The starting design is a nanobody that sits against a strand of an acyl-CoA thioesterase from Candidatus Hydrogenedentes, touching it with all three CDRs. Every structure and every change in binding described here is computed, and none is measured.

Target sequence: MQRAQGGARPLLVGRPIQIQPYDIDFAAHVNNAVYVRWLEDLRMDMLRAYCPMRPLMEEGLAPVVAATHIRYVKPLKLFDAPVGRMWCAEMGRATLTLEAEIAVGDTVYTAATQRVMMVNWRTEKAARVPLELRERFAREAGP

Starting nanobody: QVQLVESGGGLVQPGRSLRLSCAASGYIPPGNYMAWYRQAPGKQRELVASINDEGNTIYADSVKGRFTISRDNGKNTVYLQMNSLKPEDTAVYYCNVISSDYWGQGTQVTVSS

Predicted structure:
């Protein structure tokens, strides 16, 4: 089990988030379920940036979210222009702890943690985190 | 390490145009977004426009129709064409790679009579 140190954010990805009218509930805030979709978009960005998709699919490997914790510090509204960022804070043999923030400007509006397990769909068992992710995490985990 | 250098700022009258440039060097992961932010004195830094390596763009509502972001992937350079400038566009404009913690030094844009 390795943990990022010194404020490092290994495997960092980020994307602008475009809030749509259908994302808004009748209380004029972004519906809580929408945040889970944004976290999924960030996880897919992480794979695209750092892990080849073809070997994952050919070997039957997939990341499976085992737990999600979301803290809604400040509600997002239709005309906000947030940016989502996600990074890997901790890595085990078959597990990753991902942390995410959704911010407007310099203010964090949402903080989240996702625990992810790598699973082989063919055997239905845990699988080791891919080499490309492990090597980059090791390089980026801090001083 | 990513280095970002902004240029093209200046003092202009309302209604005029400016073009900002940002040259990036170093490794930038695939699927990245490059963005322009701006910060007026005493205010939060706000996203103005972003573009990914496939050309997909997102604009803040306040600049839609007036600003255009574009990108030259061969030179790792992003541009912001700012037309119909207003006094409220006055700010320091920063370039950023959203998938990283790196920022440029900023370039001042002042729109004043």
């Amino acid at each position: 089990m390795q943990r990022a140190q010194g404020g490092a954010r290994p495997l960092l990805v980020g994307r602008p988030i475009q809030i749509q009218p259908y994302d808004i509930d009748f209380a004029a805030h972004v519906n809580n379920a929408v945040y889970v979709r944004w976290l999924e978009d960030l996880r897919m960005d992480m794979l695209r940036a750092y892990c080849p998709m073809r070997p994952l699919m050919e070997e039957g490997l997939a990341p499976v979210v085992a737990a999600t914790h979301i803290r809604y510090v400040k509600p997002l509204k239709l005309f906000d222009a947030p940016v989502g960022r996600m990074w890997c804070a901790e890595m085990g043999r078959a597990t990753l702890t991902l942390e995410a923030e959704i911010a407007v400007g310099d203010t964090v509006y949402t903080a989240a943690t996702q625990r992810v397990m790598m699973v082989n769909w063919r055997t239905e068992k845990a699988a080791r985190v891919p080499l490309e992710l492990r090597e980059r995490f090791a390089r980026e985990a801090g001083p | 390490q990513v280095q970002l250098v902004e240029s093209g700022g200046g003092l202009v009258q309302p209604g005029r145009s400016l073009r900002l440039s940002c040259a990036a060097s170093g490794y930038i992961p695939p699927g990245n977004y490059m963005a322009w932010y701006r910060q007026a004195p005493g205010k939060q830094r706000e996203l103005v426009a972003s573009i990914n390596d496939e050309g997909n763009t997102i604009y803040a509502d306040s600049v839609k129709g007036r600003f255009t972001i574009s990108r030259d992937n061969g030179k790792n350079t992003v541009y912001l064409q700012m037309n119909s400038l207003k006094p409220e566009d006055t700010a320091v404009y920063y370039c950023n790679v959203i998938s990283s913690d790196y920022w440029g030094q900023g370039t001042q844009v002042t729109v004043s009579s």

Residues are numbered sequentially along each chain, not by an antibody scheme. The target strand running from V13 to P16 forms the center of the site. The binder's I98, in CDR3, lies against target G14, R15 and P16 and makes a backbone hydrogen bond to target R85. Y33 in CDR1 rests on target R15 and P16, I58 in CDR2 meets target P16, and S99 in CDR3 touches target V13. Elsewhere, binder P29 contacts target Y50, binder D101 forms a salt bridge with target R9, and framework Q44 hydrogen-bonds to target T107.

The first mutant pairs Y33H with I98Q, replacing two binder residues that cover target R15 and P16. Predicted affinity falls sharply, and the starting design remains the running best. The mutant cannot be placed reliably on the target. Both substitutions reduce nonpolar surface over the strand, a plausible cause, though their effects cannot be separated.

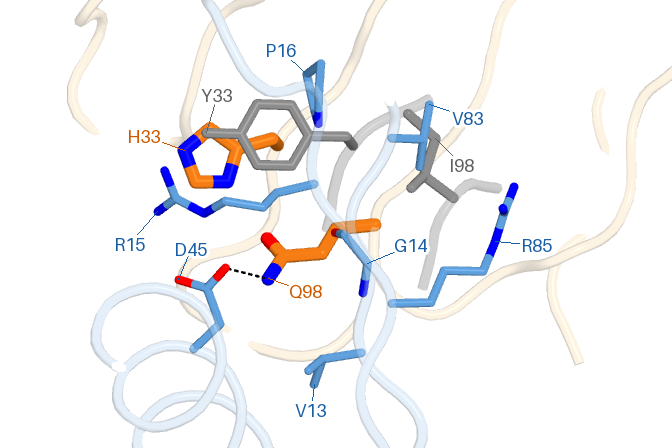
I98Q and Y33H beside target G14, R15, P16 and R85, with old side chains in gray, new ones in orange and target residues in blue. Dashes in these pictures mark polar contacts in a single prediction; the text goes by what most predictions agree on, which may be fewer bonds.

Next come I58F, where isoleucine touches target P16, and S100G, where a CDR3 serine grazes target L12 and R85. The pair is predicted to boost binding and becomes the running best. F58 spreads across target P16, Q18 and A81, while G100 only brushes target L12. In the framework, Q44 gains a hydrogen bond to the backbone of target D106 and R45 a salt bridge with the same residue; binder D61 also meets target F79. The broader ring may contribute, but so may these distant contacts.

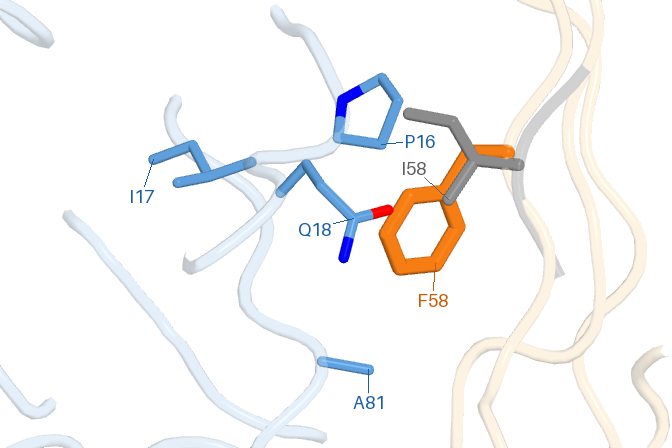
I58F with target P16, I17, Q18 and A81.

P30Q, S50F and G100I change binder residues that lightly touch the target: P30 at R48 and A49, S50 at P16, and G100 at L12. This mutant underperforms badly in silico and is dropped. F50 settles on target P16, while Q30 and I100 stay marginal. The binder shifts and loses its framework bonds to target D106 and T107, perhaps because the large ring at position 50 needs room.

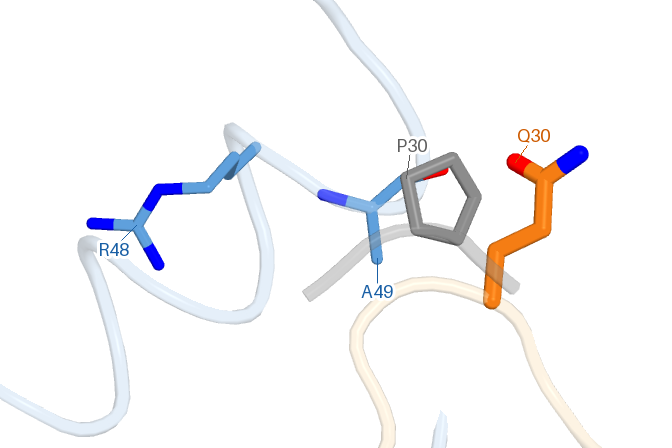
P30Q near target R48 and A49.

Y33L, F58L and G100V replace the ring over target R15 and P16, the ring over target P16, Q18 and A81, and the glycine near target L12. The predicted effect is strongly negative. No dependable pose emerges. Since the starting design manages with an aliphatic residue at 58, suspicion leans toward the loss of Y33, although nothing isolates it.

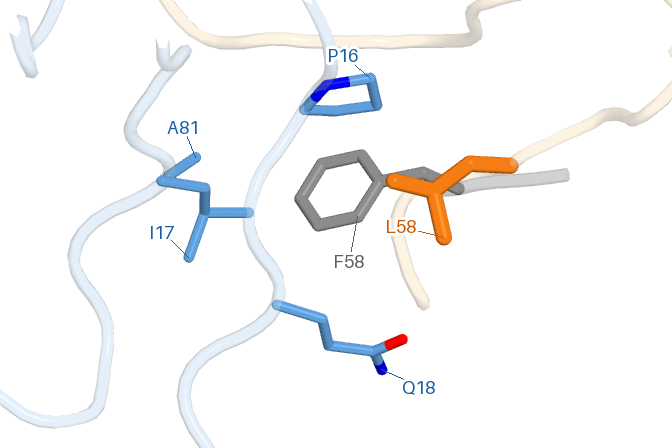
F58L with target P16, I17, Q18 and A81.

Another mutant combines P29S and P30S in CDR1 with I98Q. P29 contacts target Y50, P30 skims target R48 and A49, and I98 in the running best lies on target G14, R15 and V83, its backbone bonded to target R85. The combination is expected to hurt greatly, and its placement is uncertain. A polar amide may suit the isoleucine's site poorly, and removing the prolines may also loosen the loop.

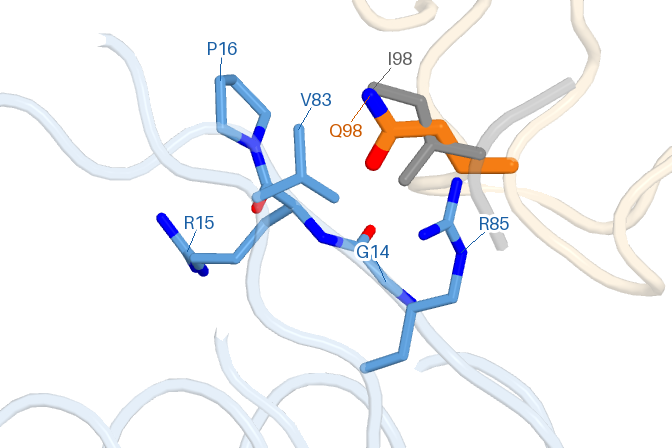
I98Q, laid onto the earlier design's pose, with target G14, R15, P16, V83 and R85.

Y33V, F58S and I98D alter all three CDRs, at residues that together cover target G14 to P16, Q18, A81 and V83. Predicted affinity falls steeply. There is no trustworthy pose to inspect, but shrinking both rings and putting a charge in place of isoleucine probably strips away much of the nonpolar packing.

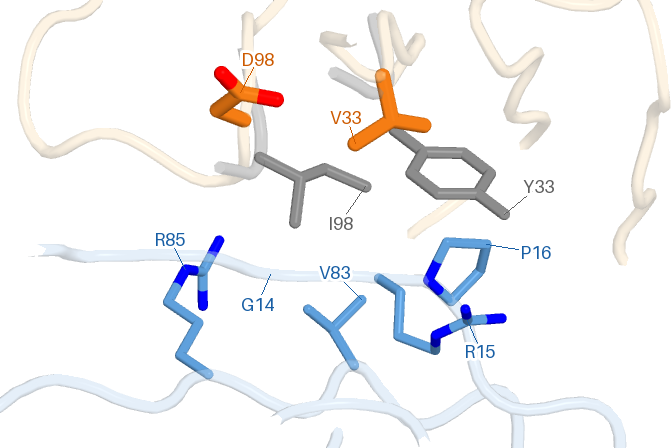
Y33V and I98D, laid onto the earlier design's pose, with target G14, R15, P16, V83 and R85.

F58N replaces the ring on target P16, Q18 and A81, while S99L enlarges the residue on target V13. Together they are predicted to diminish binding, so neither is kept. N58 retains only target Q18, whereas L99 reaches target L12, V13 and G14. The binder moves, bringing its L47 and I98 onto target P16 but parting P29 from target Y50 and Q44 from target D106 and T107. The added packing apparently fails to offset these losses.

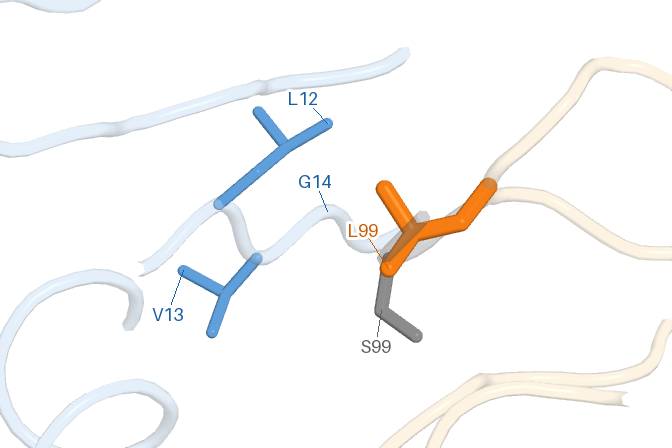
S99L against target L12, V13 and G14.

G31T changes a CDR1 glycine just within reach of target R48, and comes with I98T and S99N, at the CDR3 residues lying along target V13 to R15. In silico, the mutant underperforms by a wide margin and finds no convincing position. Threonine keeps isoleucine's branching but is smaller and more polar, which may matter, though the other substitutions could share the blame.

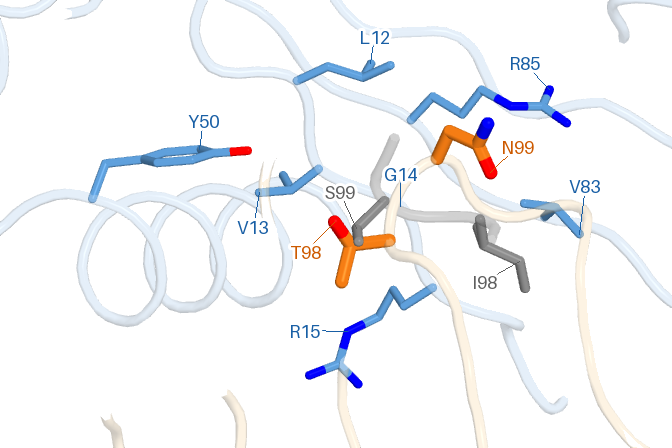
I98T and S99N with target L12 to R15, V83 and R85.

The same glycine near target R48 becomes proline in G31P, accompanied by I98F at the residue covering target G14, R15 and V83. The predicted effect is negative, and the running best stands. P31 contacts target D45 and R48, and F98 adds target P16. However, the backbone hydrogen bond to target R85 disappears, as does the contact of binder S99 with target V13. The ring may be too bulky to let CDR3 lie close.

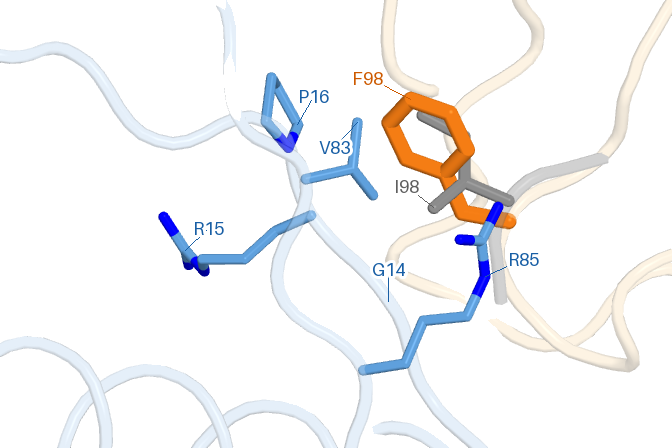
I98F with target G14, R15, P16, V83 and R85.

F58I restores isoleucine at the site facing target P16, Q18 and A81. With it come S99A, over target V13, and D101N, at an aspartate that now forms salt bridges with target R9 and R85. Predicted affinity rises, and all three substitutions pass into the running best. In a shifted pose, A99 touches target L12 and V13 and adds a backbone hydrogen bond to target R85. N101 rests on that arginine and hydrogen-bonds to it, I58 holds target P16 and Q18, and I98 regains target P16. The aspartate's salt bridges and the framework bonds to target D106 and T107 are gone, suggesting that a closer CDR3 fit can outweigh them.

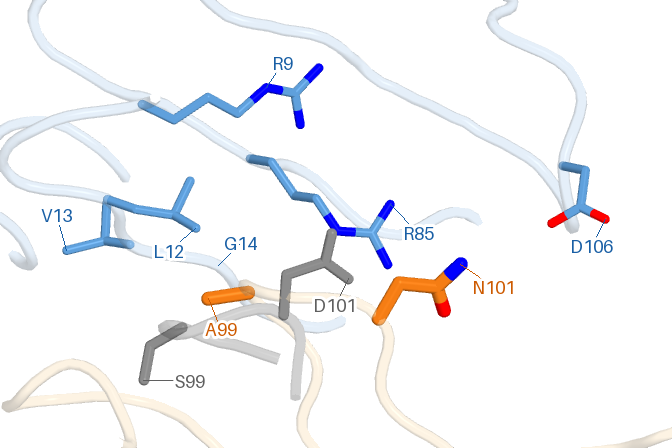
S99A and D101N with target R9, L12, V13 and R85.

Y27R, N32L and A99M are made on this new background. Binder Y27 hydrogen-bonds to target R136, N32 grazes target G14, and A99 sits on target L12 and V13. These substitutions are predicted to diminish binding severely, leaving no reliable pose. Methionine may crowd the alanine's site, and an arginine at 27 could be repelled by target R136.

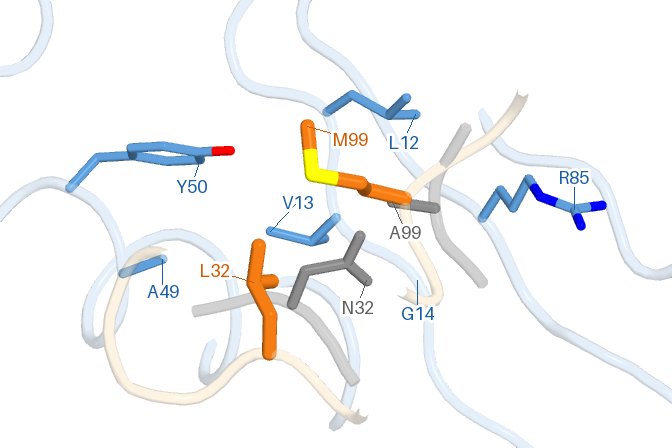
A99M and N32L with target L12, V13, G14 and R85.

G31N and Y59L change residues in faint contact, the first with target R48 and A49 and the second with target Q18, while Y33H swaps the ring on target R15 and P16. The set is expected to hurt and is not carried forward. N31 lies more fully against the same target residues, H33 keeps the tyrosine's partners, and L59 remains marginal. The contacts do not explain the decline.

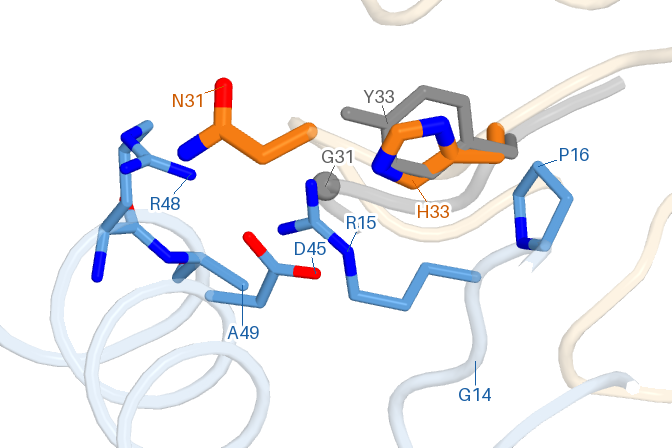
Y33H and G31N with target R15, P16, R48 and A49.

P29E, E54W and I98Q follow. Binder P29 now only skims target L12 and Y50, E54 in CDR2 forms a salt bridge with target R48, and I98 covers target G14 to P16 and V83. The mutant heavily underperforms the running best in silico. E29 touches target L12, and W54 lies on target R48 and A49 without the charge pairing. Q98 keeps the backbone bond to target R85 but lets go of target R15. The lost salt bridge and the polar side chain at 98 are both likely costs.

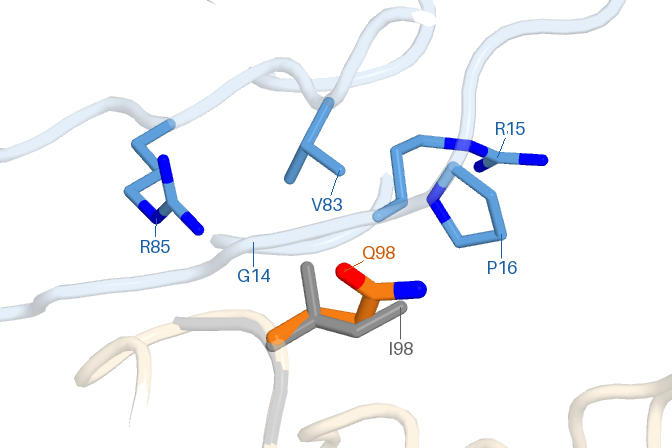
I98Q among target G14, R15, P16, V83 and R85.

P30M, Y33D and A99Y replace the CDR1 proline now resting on target Y50, the tyrosine over target R15 and P16, and the CDR3 alanine on target L12 and V13, whose backbone bonds to target R85. Predicted affinity falls far below that of the running best, and the mutant's position is too uncertain to assign contacts. Aspartate probably cannot replace the tyrosine's broad packing, even with an arginine nearby, and a ring at 99 may hold CDR3 away from the strand.

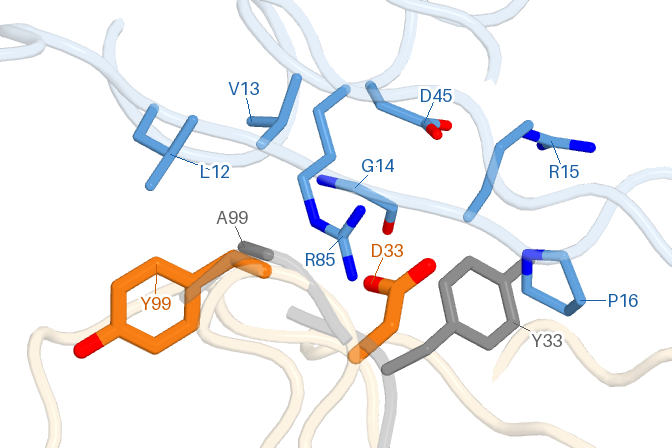
A99Y and Y33D with target L12 to P16, D45 and R85.

P29G, N56S and G100L act at the rim, where binder P29 brushes target L12 and Y50, N56 in CDR2 has no lasting contact, and G100 just reaches target L12. The predicted effect is positive, making this the running best. G29 and S56 make no consistent contact, and L100 still only grazes target L12, but binder Y33 gains a hydrogen bond to target R15. The substituted residues' own contacts do not account for the gain, which may come indirectly from loop adjustment.

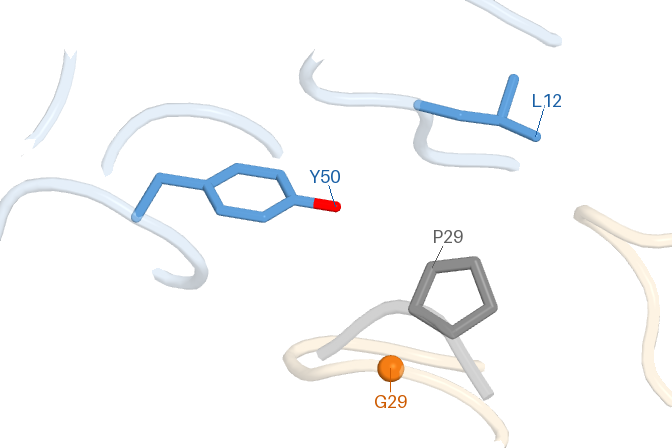
P29G near target L12 and Y50.

That mutant is the best overall and far outperforms the starting design in silico, with a confidently predicted interface. Relative to the start it carries P29G, N56S, S99A, S100L and D101N, position 58 having returned to isoleucine.

Final nanobody: QVQLVESGGGLVQPGRSLRLSCAASGYIGPGNYMAWYRQAPGKQRELVASINDEGSTIYADSVKGRFTISRDNGKNTVYLQMNSLKPEDTAVYYCNVIALNYWGQGTQVTVSS

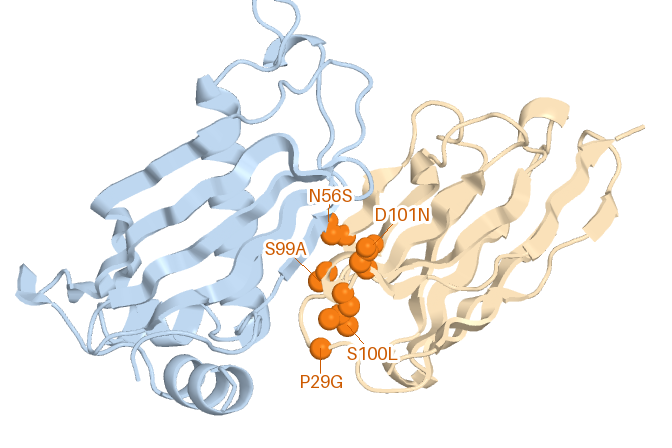
The whole final complex, with the target in pale blue, the binder in pale orange and the side chains that differ from the start as orange spheres.

The predictions favor a binder that lies closely along target L12 to P16 and makes backbone hydrogen bonds to target R85. In CDR3, that means a medium-sized hydrophobic side chain at 98, as isoleucine supplies, and a small one at 99, such as alanine, with neutral asparagine acceptable at 101. They also favor tyrosine at binder position 33, over target R15 and P16, and a hydrophobic residue at 58, where isoleucine and phenylalanine each appear in improved mutants. Around this core, the final model has binder D53 and E54 paired with target R48, Y27 bonded to target R136, P30 on target A49 and Y50, and L47 on target P16.

The predictions argue against replacing Y33, putting a polar, charged or aromatic residue at 98, enlarging 99, or making 58 small and polar. Extra contact alone is a poor guide, since several mutants gain packing while their predicted affinity falls. Every mutant carries more than one substitution, so these preferences are inferred from recurring patterns, and none is established for a single position alone.